# Shaping a minibinder for the ribonuclease P protein

The target is the protein component of ribonuclease P from a bacterium of the Terrabacteria group, and the starting design is a helical minibinder of 86 residues. Every structure and binding effect described here comes from computer prediction, with nothing measured in the lab.

Target: MKKKYRIKKYSEIDAVYRKRDAKNDSYFAVYQANDPEAKNFRFAMSIGTKYGNAVQRNLIKRRVRMIVSDLQDQFIINKLFLIVIRPKAKQLDYQEIKSKLTLLLKKSKLMENKNAKTL

Starting design: MSYAEQGLNALKEFEKARDDEDLMDNYLIDAFVLIRKYIDEKGGVSESDPEYRLLRRYRRKMIRALKEFRRENGLEEDEDEDEDDQ

Modelled complex:
């Protein structure tokens, strides 16, 4: 993930979490806030130790980063978001992670709802 | 597992990641979220709350170590490094 897409201030991580503007499912929570001066979207991830060992936690963080990267051109520019990975997400394979997370990001109104071109 | 135990475990994992700046940064993000979860579960905390003090101590150790790692490796940012100075 390129550095420009990271939330760099940890105070902003705390602030977006405190705002409580979140959509959830059994596997993820997506917290979001406006970022009005931004030139691109920004995001962060969080996971607790209850999920699994360090290897398992780092693997799902890598998978989530790949999914966000694949979707990067679809995100609203003036938004920042925090993806909280819940322990139950350990049950999911990559395609399920991608499906569940993409749906939740759309429900969070973080993605531009662009019409597909007719061609 | 208590919040303090989760925080101590996170610090131990952070220390194992000492050669990976991205991984250390992610663990520090996790520490901020963990503290916020604790505060929320308690409906607010006093500054003297023992678990809160432990969690902040563990987080402070991570902040210091990541700052030192970045300085030693020429990774210091020109951007704000808001470590929540208070």
């Amino acid at each position: 993930m390129k550095k420009k897409y990271r939330i760099k201030k940890y105070s902003e991580i705390d602030a977006v979490y405190r705002k409580r503007d979140a959509k959830n499912d059994s596997y993820f929570a997506v917290y979001q806030a406006n970022d009005p001066e931004a030139k691109n979207f920004r995001f962060a991830m969080s996971i607790g130790t209850k999920y699994g060992n360090a290897v398992q936690r780092n693997l799902i963080k890598r998978r989530v980063r790949m999914i966000v990267s694949d979707l990067q051109d679809q995100f609203i520019i003036n938004k920042l978001f925090l993806i909280v990975i819940r322990p139950k997400a350990k049950q999911l394979d990559y395609q399920e992670i991608k499906s569940k997370l993409t749906l939740l990001l759309k429900k969070s109104k973080l993605m531009e709802n662009k019409n597909a071109k007719t061609l | 597992m208590s919040y303090a135990e989760q925080g101590l475990n996170a610090l131990k994992e952070f220390e194992k990641a000492r050669d990976d700046e991205d991984l250390m940064d992610n663990y520090l993000i996790d520490a901020f979220v963990l503290i916020r979860k604790y505060i929320d579960e308690k409906g607010g905390v006093s500054e003297s709350d023992p678990e809160y003090r432990l969690l902040r101590r563990y987080r402070r150790k991570m902040i210091r170590a990541l700052k030192e790692f970045r300085r030693e490796n020429g990774l210091e940012e020109d951007e704000d490094e808001d470590e929540d100075d208070q």

The binder meets the target mainly through helix 2. Its Asp25, Leu28, Ile29 and Phe32 gather around target Tyr10, while Val33, Arg36 and Lys37 lie against target Tyr17. Binder Asp30 hydrogen-bonds to the target's Ser46 and Ile47 backbone and pairs with its Lys61. Other salt bridges link binder Glu21 and Asp22 to target Arg6, Arg36 to target Asp14, Asp40 to target Arg20 and, from helix 1, Glu13 to target Arg57.

Each variant below mutates the running best, initially this starting design, and is ranked against it.

1. Leu28 to Ile, Asp30 to Ile and Ile39 to Leu, all in helix 2, together rank far worse. No reliable bound arrangement emerges. Isoleucine cannot reproduce the hydrogen bonds or salt bridge of Asp30, which is a plausible cause. However, Leu28 also touched the target, and Ile39, though it had no steady contact, could matter to the fold, so the blame cannot be assigned.

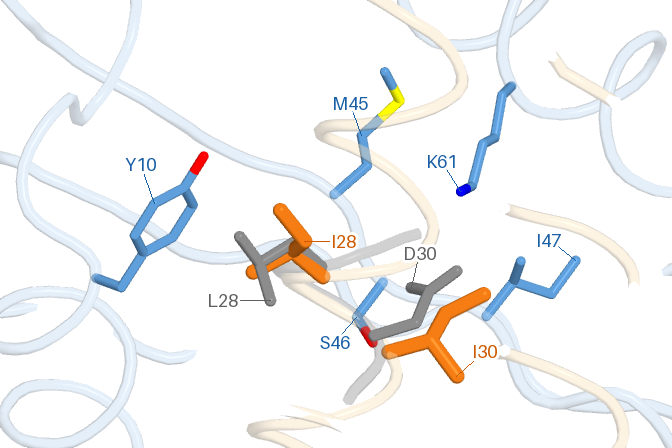
Asp30 to Ile and Leu28 to Ile are overlaid on the earlier pose, with old side chains in gray, new ones in orange and target residues, including Tyr10, Ser46, Ile47 and Lys61, in blue. These views use one predicted model apiece and draw its polar contacts as dashes; only those that persist from model to model count as bonds in the text.

2. Val33 to His, in helix 2, ranks worse. Histidine keeps valine's contacts with target Tyr17 and Ser46, adds a hydrogen bond to Tyr17 and reaches target Val84. But the binder shifts, and despite new contacts elsewhere, Asp30 loses its salt bridge to target Lys61 and Lys37 leaves target Tyr17. The larger, polar ring seems to fit only at its neighbors' expense.

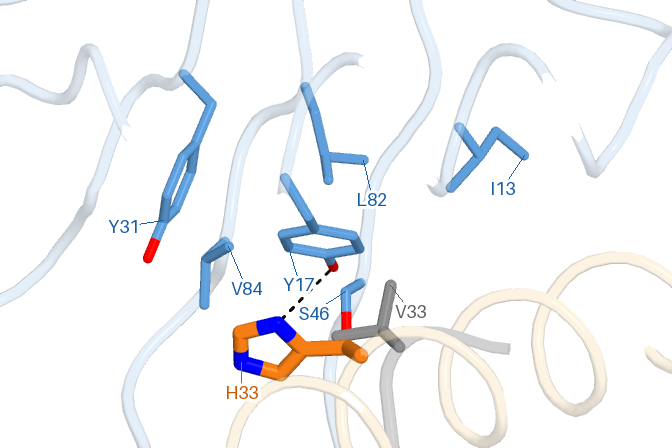
Val33 to His is shown with target Tyr17, Ser46 and Val84.

3. With Phe32 to Tyr in helix 2, the design ranks worse. Either ring rests on target Tyr10, and the added hydroxyl finds no hydrogen-bond partner on the target. Elsewhere, Glu21 loses its salt bridge to target Arg6 and Asp78 meets target Lys8. These small changes offer no clear explanation.

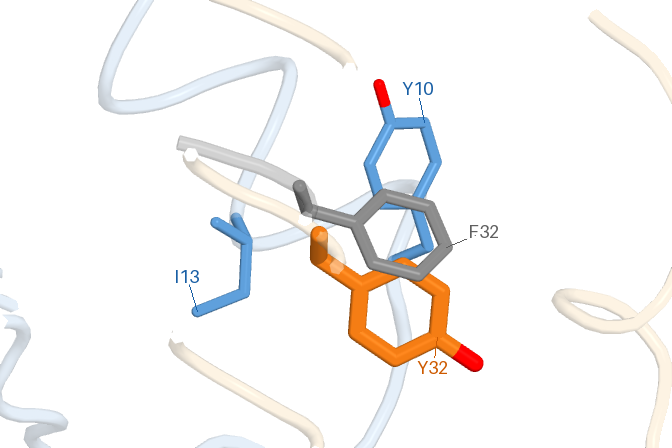
Phe32 to Tyr appears beside target Tyr10 and Ile13.

4. Asp25 to Leu, early in helix 2, ranks about the same and is not carried forward. Aspartate lay against target Tyr10 and hydrogen-bonded to it, whereas leucine leans on target Lys8. The binder moves, giving up the salt bridges of Glu21 and Asp30 while making new contacts with target Lys50, Ser46 and Asp14. Gains and losses may roughly cancel.

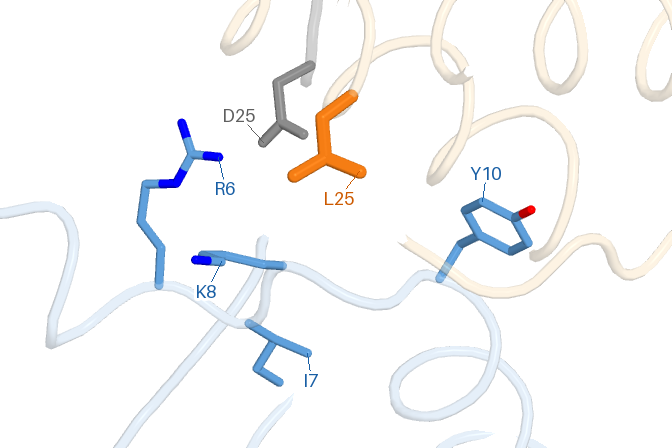
Asp25 to Leu is drawn with target Arg6, Ile7, Lys8 and Tyr10.

5. At the same position, Asp25 to Ser ranks worse. Serine preserves the hydrogen bond to target Tyr10 but no longer packs against that residue. Since leucine was tolerated without the bond, offering some packing surface may matter more here than the hydrogen bond alone.

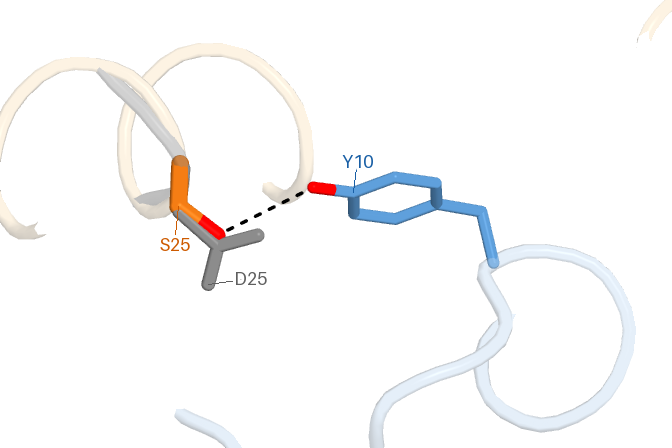
Asp25 to Ser is shown next to target Tyr10.

6. The variant carrying Ile29 to Met, in the middle of helix 2, ranks worse. Methionine stays on target Ile13 but trades target Tyr10 for Ala44. Binder Asp25 and Leu28 also lose their hold on Tyr10. The branched, less flexible isoleucine probably helps keep this cluster seated around the tyrosine.

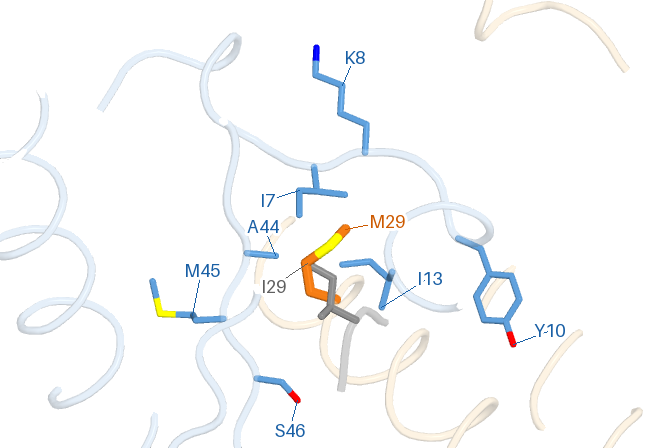
Ile29 to Met appears among target Tyr10, Ile13 and Ala44.

7. Combining Asp25 to Leu, Phe32 to Tyr and Val33 to Gln in helix 2 gives a variant that ranks far worse. Its position on the target becomes uncertain. Alone, the first mutation was neutral and the second unfavorable, while the third puts a longer, polar side chain where valine met target Tyr17 and Ser46. Disturbing the packing at both target tyrosines at once may be too much.

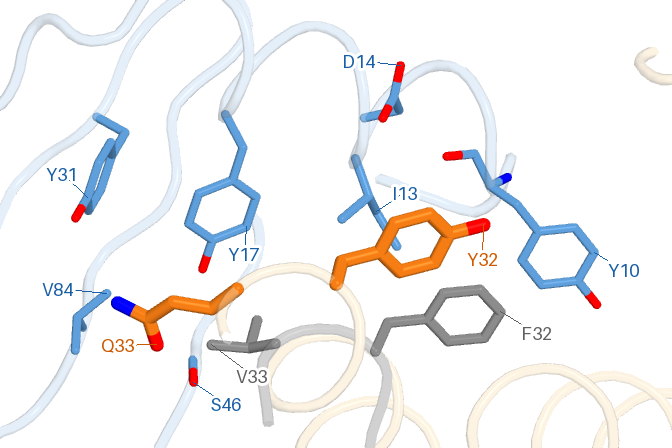
Val33 to Gln and Phe32 to Tyr are shown with target Tyr10, Ile13, Tyr17 and Ser46.

8. Tyr27 to Glu, also in helix 2, ranks worse. Tyrosine only grazed target Ala54, Arg57 and Asn58, while glutamate forms a salt bridge with Arg57. That arginine already has a partner in binder Glu13, so another acid may add little, and Glu21 meanwhile loses its link to target Arg6. A new charge pair does not guarantee stronger predicted binding.

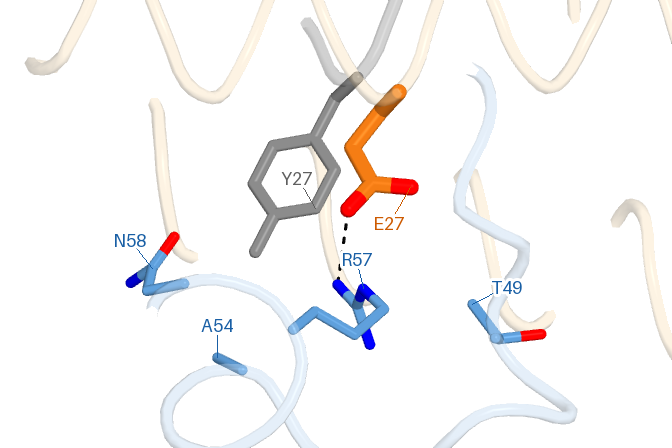
Tyr27 to Glu is drawn near target Ala54, Arg57 and Asn58.

9. Phe32 to Trp enlarges the ring at this helix 2 site, and the result ranks worse. Tryptophan keeps the contact with target Tyr10 and extends to target Asp14, with the same distant changes seen for tyrosine. Both larger aromatics fall short, which suggests that the site does not reward extra bulk.

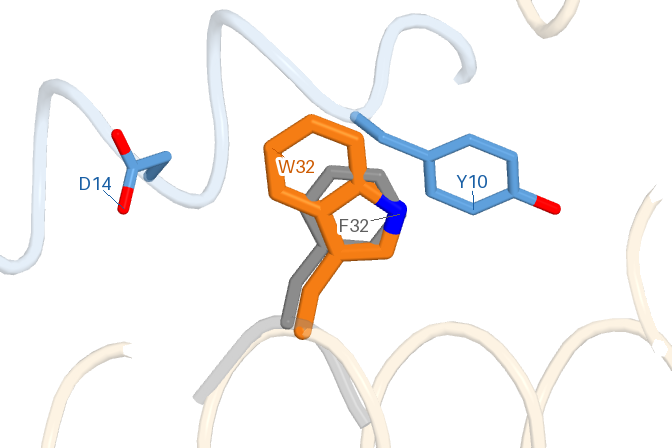
Phe32 to Trp appears with target Tyr10 and Asp14.

10. Changing Asn26 to Tyr in helix 2 makes the design rank worse. Asparagine touched target Lys61, and tyrosine additionally covers target Met45 and Arg65, hydrogen-bonding to the latter. Binder Asp22 gains a salt bridge to that arginine, but Asp30 loses its bridge to target Lys61, as does Glu21 to target Arg6. As with histidine at position 33, the new contacts may not repay those displaced.

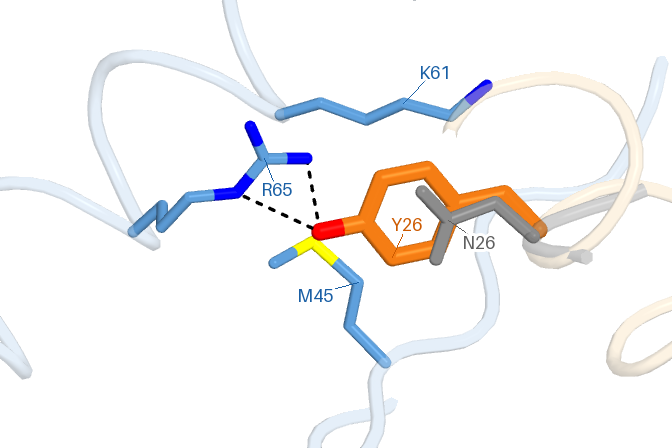
Asn26 to Tyr is shown against target Met45, Lys61 and Arg65.

11. Arg36 to Trp in helix 2, Arg70 to Phe in helix 3 and Glu79 to Tyr in the tail rank far worse as a set. The prediction settles on no convincing complex. Arg70 only brushed target Tyr10 and Glu79 had no lasting contact, whereas Arg36 paired with target Asp14 and lay along target Tyr17 and Arg18. Losing that salt bridge is the likeliest explanation, though no variant tests it separately.

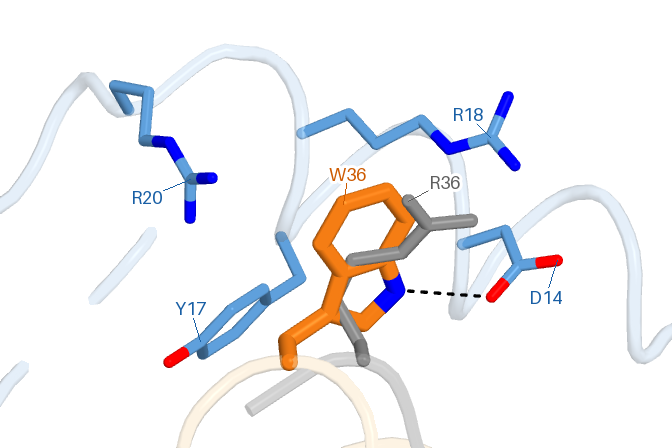
Arg36 to Trp is drawn with target Asp14, Tyr17, Arg18 and Arg20.

12. Phe32 to Thr, in helix 2, ranks better and becomes the running best. Where phenylalanine touched only target Tyr10, threonine sits against target Tyr10, Ile13 and Asp14. A small, branched, partly polar side chain appears to suit this mix of hydrophobic and charged surface. The salt bridge from Glu21 to target Arg6 disappears here too, so its loss alone is unlikely to explain the earlier setbacks.

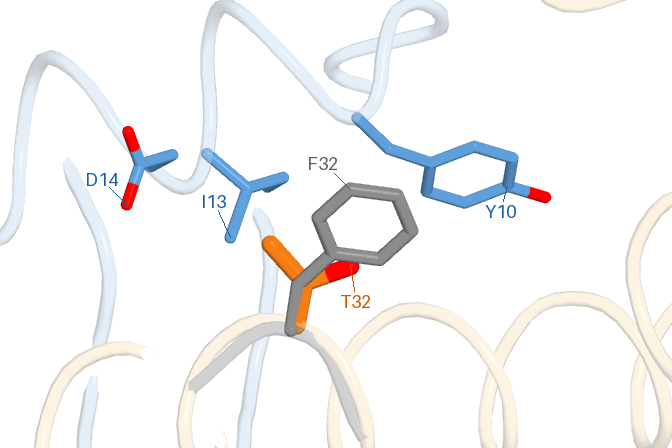
Phe32 to Thr appears beside target Tyr10, Ile13 and Asp14.

13. Adding Ala10 to Leu in helix 1 gives a design that ranks better, and it is carried forward with Thr32. Alanine had no steady contact, and leucine only skims target Thr49. Nearby, however, Gln6 gains a hydrogen bond to that threonine and Glu13 settles against target Ala54. The benefit may be indirect, with leucine helping to position helix 1.

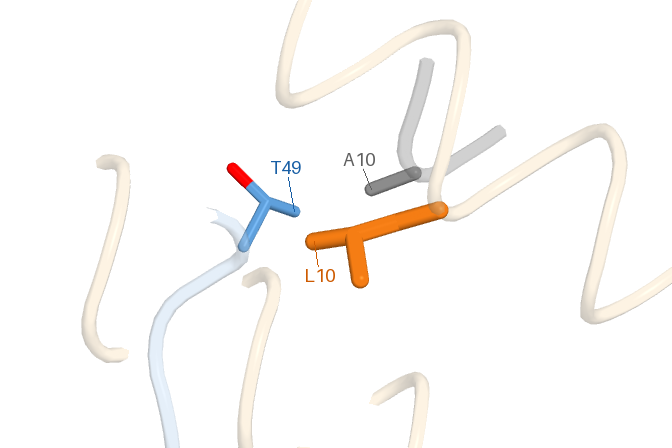
Ala10 to Leu is shown near target Thr49.

14. With Leu28 to Ile, Ile29 to Gly and Asp30 to Leu, consecutive mutations in helix 2, the variant ranks far worse. The binder can no longer be placed with confidence. Glycine removes the side chain that covered target Tyr10 and Ile13 and tends to destabilize helices, while leucine cannot make Asp30's polar links to target Ser46, Ile47 and Lys61. Either loss could be costly, but their effects are not separated.

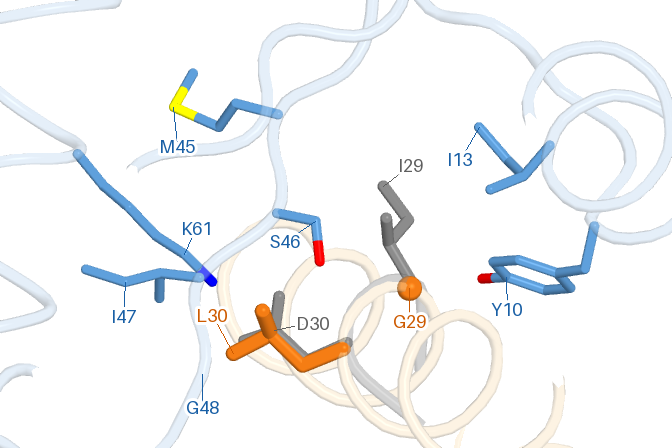
Asp30 to Leu and Ile29 to Gly are overlaid on the earlier pose, with target Tyr10, Ile13, Ser46, Ile47 and Lys61.

15. Thr32 to Lys, in helix 2, ranks far worse. This mutation alone leaves no dependable pose. Lysine might be expected to pair with target Asp14, but threonine also sat against target Tyr10 and Ile13, where a long, charged chain is probably hard to accommodate. That would fit the preference for a compact residue here.

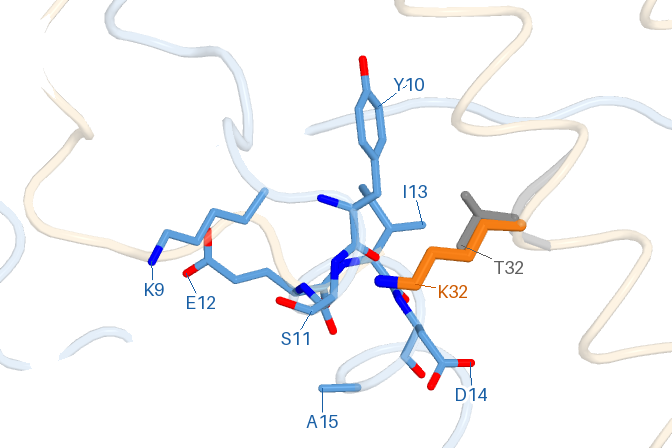
Thr32 to Lys is overlaid on the earlier pose, near target Tyr10, Ile13 and Asp14.

16. In the tail, Glu83 to Leu leaves the ranking essentially unchanged, so the running best keeps its glutamate. Leucine turns a glancing touch on target Ser11 into fuller packing, and Glu76 gains a salt bridge to target Lys8. These additions may count for little because the end of the chain is likely to be mobile.

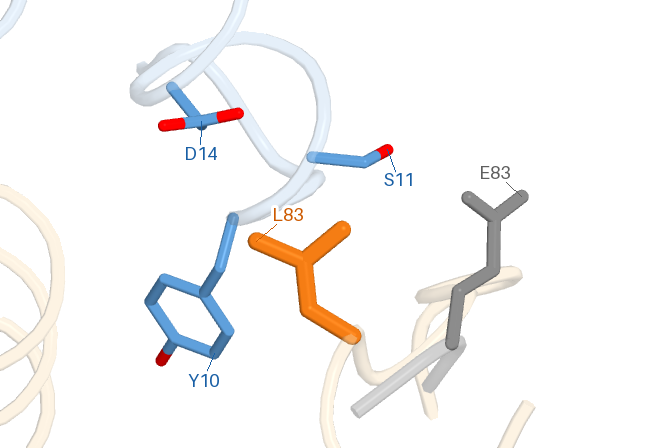
Glu83 to Leu is drawn with target Tyr10, Ser11 and Asp14.

17. Asn9 to Lys in helix 1, Leu28 to Ile in helix 2 and Glu79 to Phe in the tail together rank better, and all are kept. Positions 9 and 79 previously had no steady contact. Now Lys9 rests on target Thr49, despite the nearby positive charge of target Arg57, and Phe79 lies against target Lys8. Ile28 touches target Tyr10 as leucine did. Binder Leu10 also closes on Thr49, and Glu21 leaves target Lys3 as both it and Asp22 pair with target Arg6. Added packing on either side of helix 2 may explain the gain, but no single mutation can be credited.

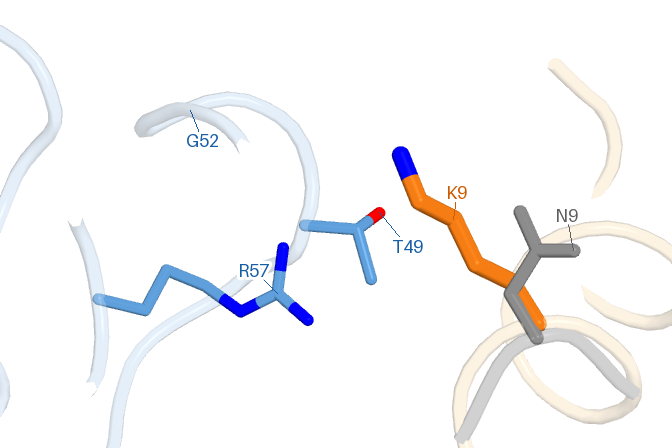
Asn9 to Lys appears with target Thr49, Gly52 and Arg57.

Variant 17 is the best design overall. It carries Asn9 to Lys, Ala10 to Leu, Leu28 to Ile, Phe32 to Thr and Glu79 to Phe, ranks far better than the start, and has a confidently predicted interface.

Final design: MSYAEQGLKLLKEFEKARDDEDLMDNYIIDATVLIRKYIDEKGGVSESDPEYRLLRRYRRKMIRALKEFRRENGLEEDFDEDEDDQ

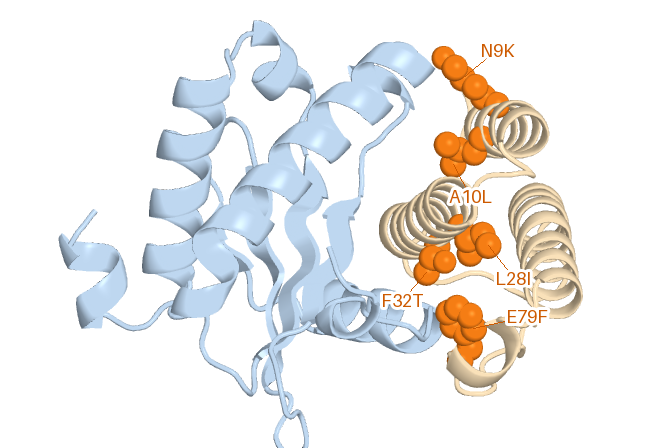
The final complex shows the target in pale blue and the binder in pale orange, with side chains that differ from the start as orange spheres.

For this target, the predictions favor a binder whose helix 2 lays compact side chains across target Tyr10, Ile13 and Tyr17. That means an aliphatic residue at binder position 28, isoleucine at 29, threonine at 32 and valine at 33. Position 25 accepts aspartate or leucine, both of which pack on the target. Around this patch, the best designs keep Asp30 facing target Ser46, Ile47 and Lys61, and Arg36 facing target Asp14, although those two were only ever replaced alongside other residues.

At the edges, the predictions favor leucine at position 10, with helix 1 close to target Thr49, and the best design retains acidic partners for target Arg6, Arg20 and Arg57. Its Ile63 adds packing on target Tyr10 from helix 3, and in the tail Asp78, Phe79 and Asp82 run along the target from Lys8 to Ser11. Lys9, Ile28 and Phe79 are supported only as a group.

The predictions disfavor aromatic rings and especially lysine at position 32, serine at 25, glutamate at 27, methionine at 29, and combinations that replace Asp30 or Arg36 with hydrophobic residues. They also caution against larger side chains such as tyrosine at 26 or histidine at 33, which gain contacts of their own while breaking ones already in place.